User: The target is a glutathione S-transferase N-terminal domain-containing protein from Motiliproteus.

Target sequence: MKSVRRALGLGVSVLETLVPRNRKRTLKGLSLYHYPACPYCLRVRFAMHRLGVAVECRDIDRRRRWREQLEGEGGKVQVPCLRIAGGDGDVWLYESAAIVDYLQARAREEGR

Starting minibinder: QSAYEDALSNPYSPEFRAMFREIFREYWISERGPIESEEDEREFEREMEESYQDYVEHMEESRQ

Co-folded model of the target and the binder:
Amino acid sequence: MKSVRRALGLGVSVLETLVPRNRKRTLKGLSLYHYPACPYCLRVRFAMHRLGVAVECRDIDRRRRWREQLEGEGGKVQVPCLRIAGGDGDVWLYESAAIVDYLQARAREEGR
Amino acid sequence: QSAYEDALSNPYSPEFRAMFREIFREYWISERGPIESEEDEREFEREMEESYQDYVEHMEESRQ
């Protein structure tokens, strides 16, 4: 039974083996509001792959509560948006380029 | 700039498609749980392909 999955998946494609899967480090205190097909959201997620980091992702089209949080606490229903938890309150960062820059800096500080 | 990063700027490249697929897999698993059955694989493949086509359409529209 287990081998049927491998056969139907045609094994792992050579291209899939070039993309890291299981070596991401989760960055705590961060949440990314997005939906999967959003072009600017994907630029952020591609950057996360390059950096080897993971962030909790919140799909605003699948969960009404994420859309409501983004509007009510973030201030507008616009994605991508990175929520950065802080002791003095959360920061809601809306620009995809700024989000990528933040994640790059955060990945360097976390060290590896 | 690596050749790999250049390929990722082209949504039709094999490298972009492979990266999109892996990112969508992570998303799918986070929402639905592990992919463990042949039915899961088929649902994943269908939804991934639909999402990829939506992405490409949005990118083409935004370049207009």

Expert: All structures and outcomes discussed here are computed predictions, and none is a measurement.

User: The first candidate changes the binder's isoleucine 23 to leucine and glutamate 41 to leucine. Ile23 rests against target Arg45, Phe46 and His49, while Glu41 has no regular partner. What happens?

Expert: The pair is predicted to impair binding. No reliable placement emerges, so neither substitution can be singled out, and the starting design remains the incumbent.

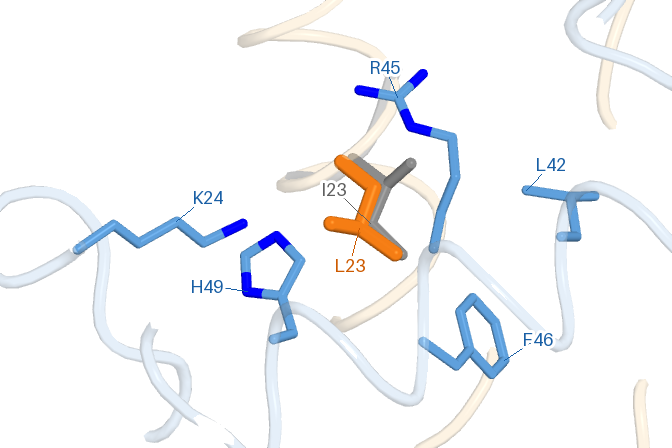
Isoleucine 23 to leucine, overlaid on the earlier pose near target Arg45, Phe46 and His49, with the old side chain gray, the new one orange and target residues blue. These views use one predicted model apiece and draw its polar contacts as dashes; a bond that most other predictions lack is treated as absent in the text.

User: What about glutamate 31 to aspartate with isoleucine 35 to tryptophan? Glu31 touches target Arg62, and Ile35 sits in a loop without lasting target contact.

Expert: Predicted affinity decreases, and the binding mode is uncertain. Aspartate may lack the reach, or tryptophan may disturb the loop.

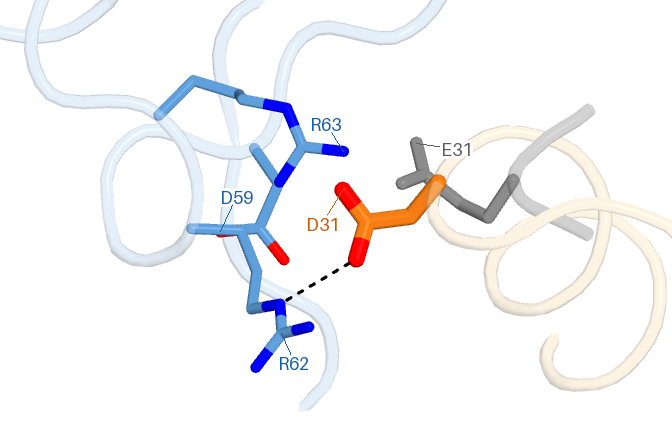
Glutamate 31 to aspartate, with target Asp59, Arg62 and Arg63.

User: And glutamate 5 to tyrosine with phenylalanine 20 to leucine? They meet target Arg50 and Leu42, respectively.

Expert: This is predicted to be deleterious, with no dependable pose. Losing an acid beside arginine could matter, as could shrinking a hydrophobic contact.

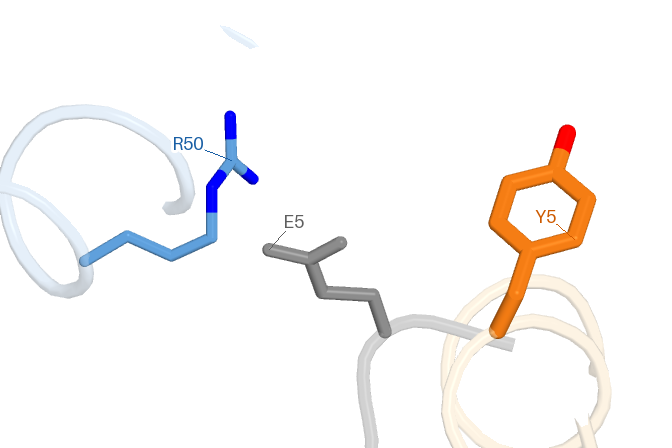
Glutamate 5 to tyrosine, overlaid on the earlier pose beside target Arg50.

User: Suppose phenylalanine 20 to leucine comes with tyrosine 27 to histidine. Phe20 touches target Leu42, while Tyr27 lies against target His34, Pro36 and Asp59, hydrogen-bonding to the last.

Expert: Predicted affinity falls, and the complex is poorly defined. Both candidates with Leu20 lose ground, but each has another substitution, so Phe20's importance is only suggested.

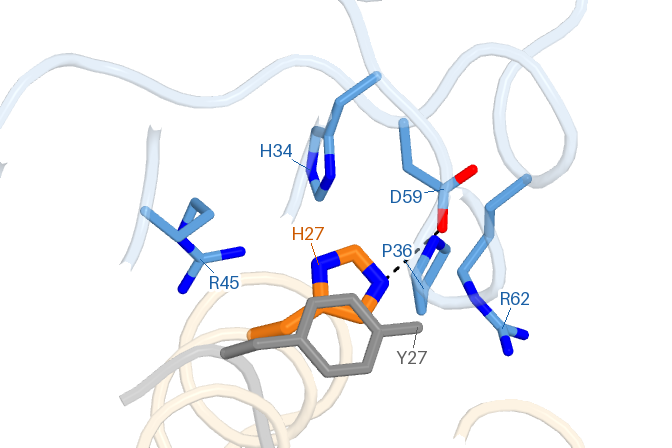
Tyrosine 27 to histidine, with target His34, Pro36 and Asp59.

User: How about alanine 7 to leucine, glutamate 15 to alanine and isoleucine 23 to leucine? Only Ile23 has steady contacts, with target Arg45, Phe46 and His49.

Expert: Together they are predicted to improve binding greatly, giving a new incumbent. The binder shifts, and Leu7 reaches target Phe46. Leu23 keeps the old contacts, adding target Leu42 and a backbone hydrogen bond with Arg45, while Ala15 stays out of contact. Binder Tyr4 also gains Phe46 as Phe16 leaves it. Better hydrophobic coverage may explain the gain, though Leu23 also appears in a losing candidate and cannot take sole credit.

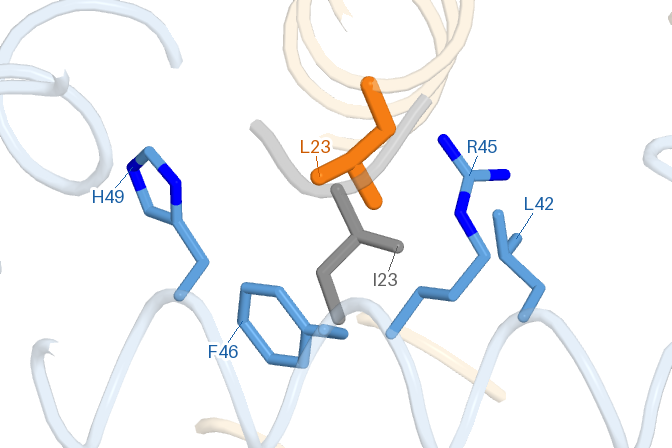
Isoleucine 23 to leucine, with target Leu42, Arg45, Phe46 and His49.

User: From there, what of leucine 23 to phenylalanine, glutamate 31 to aspartate and arginine 32 to serine? Leu23 has those same partners, Glu31 forms salt bridges with target Arg62 and Arg63, and Arg32 sits against Arg62.

Expert: Predicted affinity drops sharply, and no trustworthy pose remains. A ring may crowd position 23, or the shorter acid may miss the arginines.

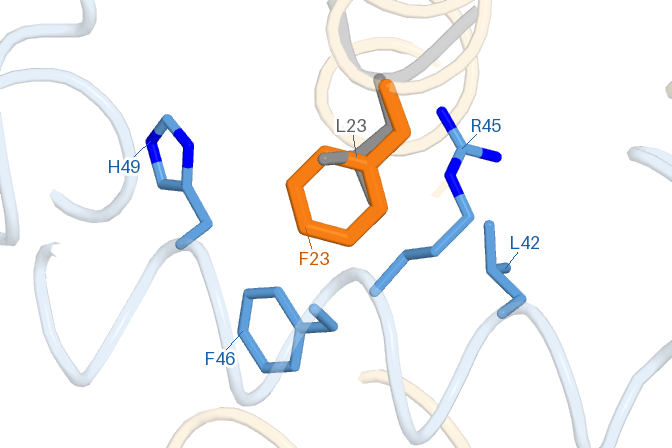
Leucine 23 to phenylalanine, overlaid on the earlier pose among target Leu42, Arg45, Phe46 and His49.

User: Consider alanine 15 to glycine, phenylalanine 24 to threonine and tyrosine 55 to arginine. Ala15 has no partner, Phe24 touches target Pro36, and Tyr55 covers target Ala37, Cys38, Pro39 and Leu42.

Expert: The combination is predicted to be strongly deleterious. The binder finds no clear position, perhaps because two rings leave a largely nonpolar surface while glycine loosens the second helix.

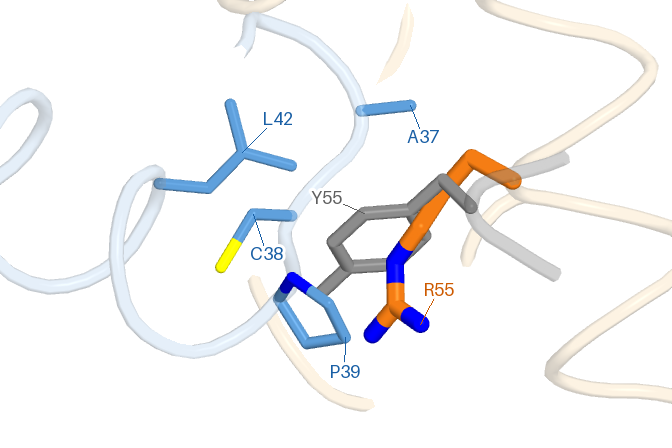
Tyrosine 55 to arginine, with target Ala37, Cys38, Pro39 and Leu42.

User: What does tyrosine 55 to glutamate do alone, at that same patch?

Expert: It is predicted to impair binding. In a different pose, Glu55 keeps target Leu42, forms a salt bridge with Arg45 and hydrogen-bonds to His49, but abandons Ala37, Cys38 and Pro39. The polar contacts apparently cannot replace the ring's fit.

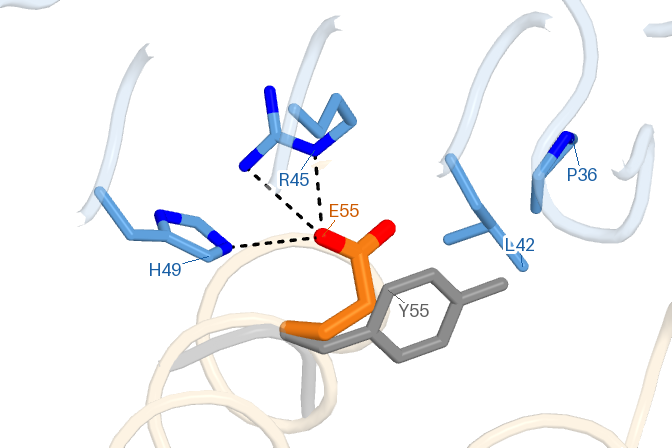
Tyrosine 55 to glutamate, with the old binder overlaid on the new pose near target Leu42, Arg45 and His49.

User: And phenylalanine 16 to leucine with phenylalanine 24 to glutamine? These rings touch target Leu42 and Pro36, respectively.

Expert: Predicted affinity decreases steeply, with no credible placement. Both candidates that make position 24 polar fare much worse, hinting that Pro36 needs a nonpolar partner, though neither isolates the change.

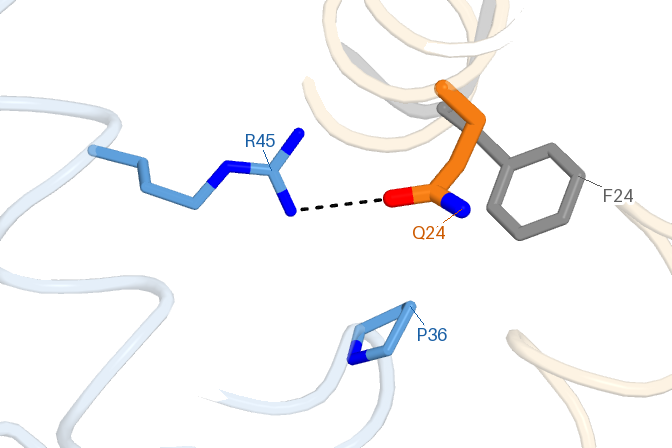
Phenylalanine 24 to glutamine, with target Pro36 and Arg45.

User: What about methionine 19 to leucine with tyrosine 55 to phenylalanine? Met19 touches target Phe46, and Tyr55 spans target Ala37, Cys38, Pro39 and Leu42.

Expert: These are predicted to be deleterious. Leu19 keeps Phe46 and Phe55 loses only Cys38, but the binder shifts, drawing its Leu8 off target Phe46 and its Tyr4 off Arg50 toward Pro39, Leu42 and Arg43. The missing hydroxyl may affect the seating, although the contacts do not show how.

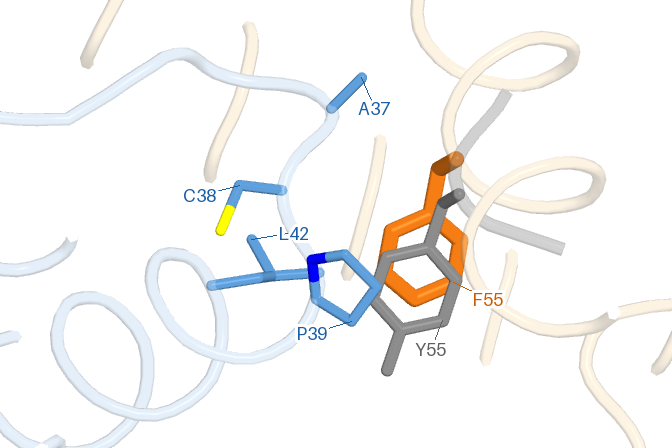
Tyrosine 55 to phenylalanine, with target Ala37, Cys38, Pro39 and Leu42.

User: Suppose methionine 19 to leucine accompanies leucine 8 to phenylalanine instead. Both old residues touch target Phe46, and Leu8 also meets Arg43.

Expert: Predicted affinity increases, and this becomes the incumbent. Phe8 adds target Leu42, Leu19 adds target Leu18, and binder Glu5 gains a salt bridge with Arg43. The pair probably fills the hydrophobic surface around Phe46 more fully.

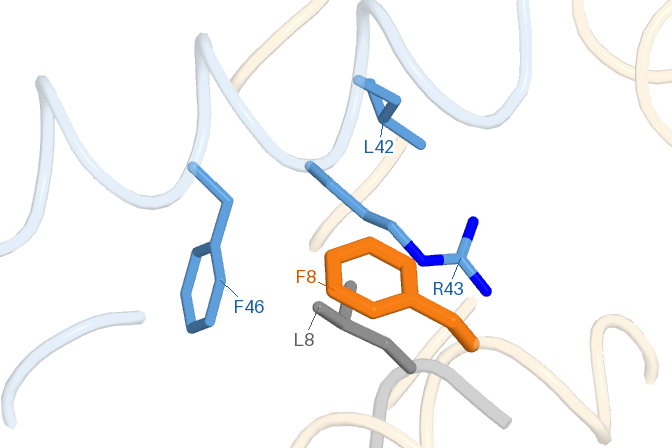
Leucine 8 to phenylalanine, with target Leu42, Arg43 and Phe46.

User: How does histidine 58 to isoleucine fare? His58 hydrogen-bonds to target Tyr35 and touches Ala37 and Pro39.

Expert: It is predicted to be beneficial and is carried forward. Ile58 retains only Pro39, so the contacts alone do not explain the gain. A nonpolar side chain may suit proline better than a partly buried histidine does.

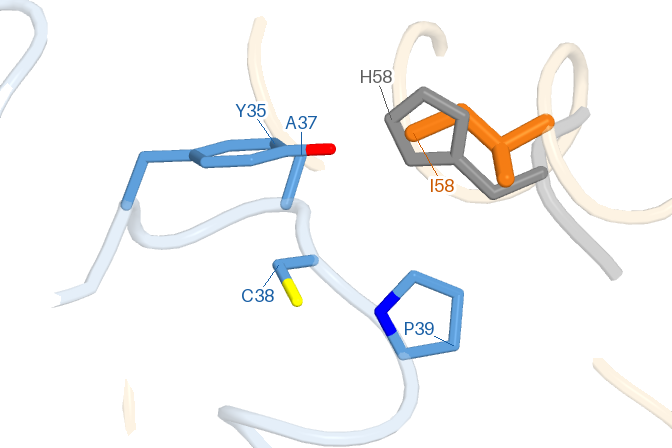
Histidine 58 to isoleucine, with target Tyr35, Ala37 and Pro39.

User: What of tyrosine 4 to glutamate with serine 62 to methionine? Tyr4 contacts target Val12, Phe46 and Arg50, while Ser62 has no steady partner.

Expert: The pair is predicted to improve binding and joins the incumbent. Glu4 keeps Phe46 and forms a salt bridge with Arg50, while Met62 reaches target Tyr40. The second helix gains contact with target Val14, Leu15 and Leu18, though Leu23 loses its packing against Arg45 and Phe46, and Glu5 its salt bridge. Charge pairing, added hydrophobic contact or both could be responsible.

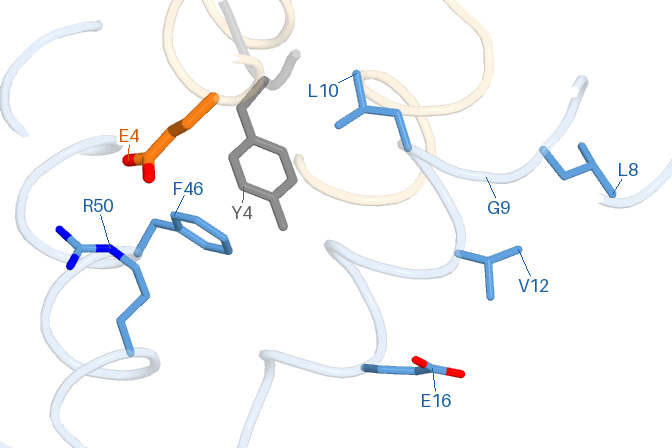
Tyrosine 4 to glutamate, with target Val12, Phe46 and Arg50.

User: And glutamate 4 to phenylalanine with leucine 7 to phenylalanine? Glu4 meets target Phe46 and Arg50, and Leu7 now touches target Val14.

Expert: Predicted affinity plunges, and the pose becomes unreliable. The salt bridge is forfeited, but an earlier incumbent tolerates tyrosine at position 4, so crowding from Phe7 is also plausible.

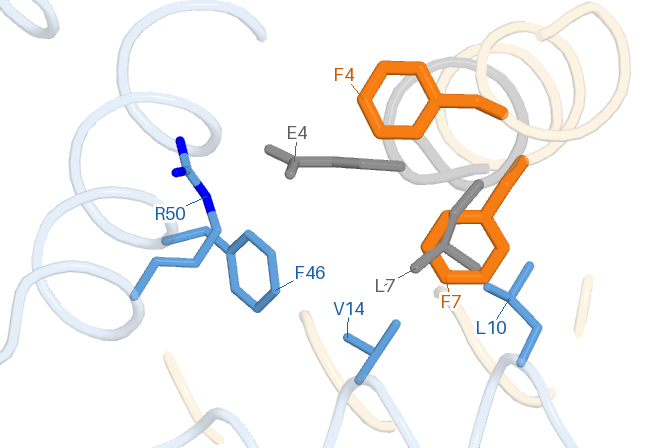
Glutamate 4 to phenylalanine and leucine 7 to phenylalanine, overlaid on the earlier pose near target Val14, Phe46 and Arg50.

User: What about glutamate 31 to asparagine alone? Glu31 forms a salt bridge with target Arg62.

Expert: That is predicted to impair binding. Asn31 still touches Arg62 but cannot pair charges with it. Salt bridges from binder Glu4 to target Arg50 and from binder Glu26 to target Arg45 also vanish, despite some added packing by Leu23. Glutamate's charge and reach probably both help.

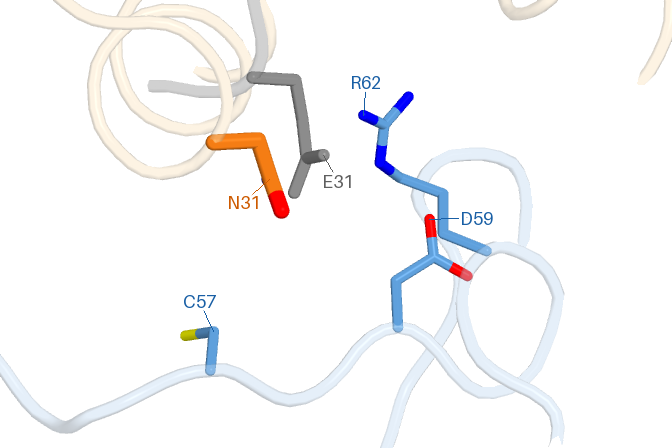
Glutamate 31 to asparagine, with target Cys57, Asp59 and Arg62.

User: How about tyrosine 27 to leucine with tyrosine 55 to isoleucine? Tyr27 contacts target His34 and Pro36 and hydrogen-bonds to Asp59, while Tyr55 covers target Ala37, Pro39 and Leu42.

Expert: This is predicted to be highly deleterious, leaving no convincing pose. Aliphatic side chains presumably cannot replace the broad rings or Tyr27's hydrogen bond, though the two effects cannot be separated.

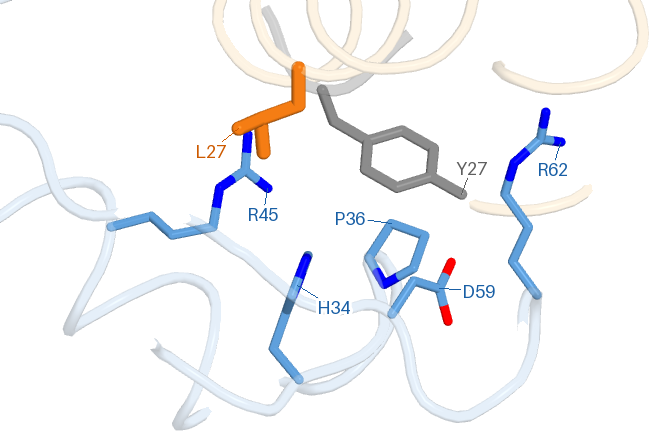
Tyrosine 27 to leucine, overlaid on the earlier pose near target His34, Pro36 and Asp59.

User: And arginine 32 to glutamine? Arg32 lies against target Arg62, which is also positive.

Expert: The substitution is predicted to be neutral, so the incumbent stays. Gln32 only grazes Arg62, which trades its salt bridge with binder Glu31 for one with Glu47 and gains a hydrogen bond with Tyr27. Any relief from repulsion seems to be offset as the contacts rearrange.

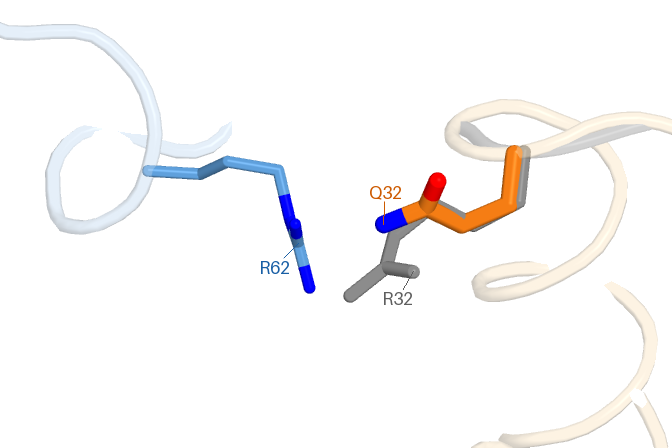
Arginine 32 to glutamine, beside target Arg62.

User: Which design comes out best, and what does this target want?

Expert: The best carries Glu4, Leu7, Phe8, Ala15, Leu19, Leu23, Ile58 and Met62. Its interface is confidently modelled, and its predicted binding is far better than the starting design's.

Final sequence: QSAEEDLFSNPYSPAFRALFRELFREYWISERGPIESEEDEREFEREMEESYQDYVEIMEEMRQ

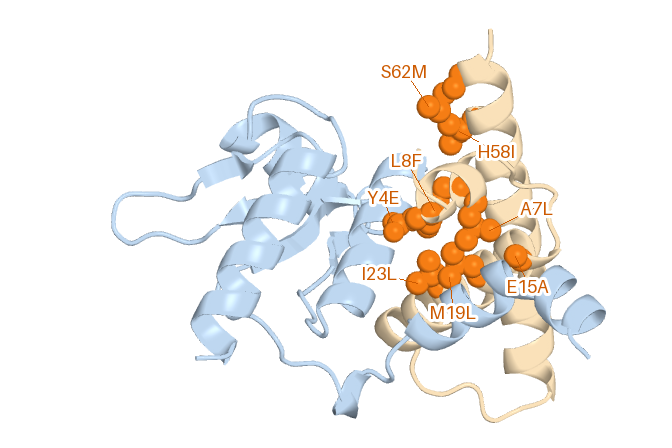
The final complex, with the target pale blue, the binder pale orange and side chains that differ from the start as orange spheres.

The predictions favor hydrophobic coverage of target Val14, Leu18, Leu42 and Phe46, supplied by leucines at binder positions 7, 19 and 23 and phenylalanines at 8, 16 and 20. Along target residues 34 to 40, they favor Phe24 against Pro36, Tyr27 bonded to Asp59, Tyr55 and Ile58 against Pro39, and Met62 beside Tyr40. Around these, glutamates at binder positions 4, 26 and 31 pair with target Arg50, Arg45 and Arg62.

They disfavor glutamate at 55 and asparagine at 31, while glutamine at 32 brings no gain. On the weaker evidence of combined substitutions, they also argue against rings at 7 or 23, polar residues at 24, aspartate at 31, smaller side chains at 16 or 20, and other replacements for either tyrosine.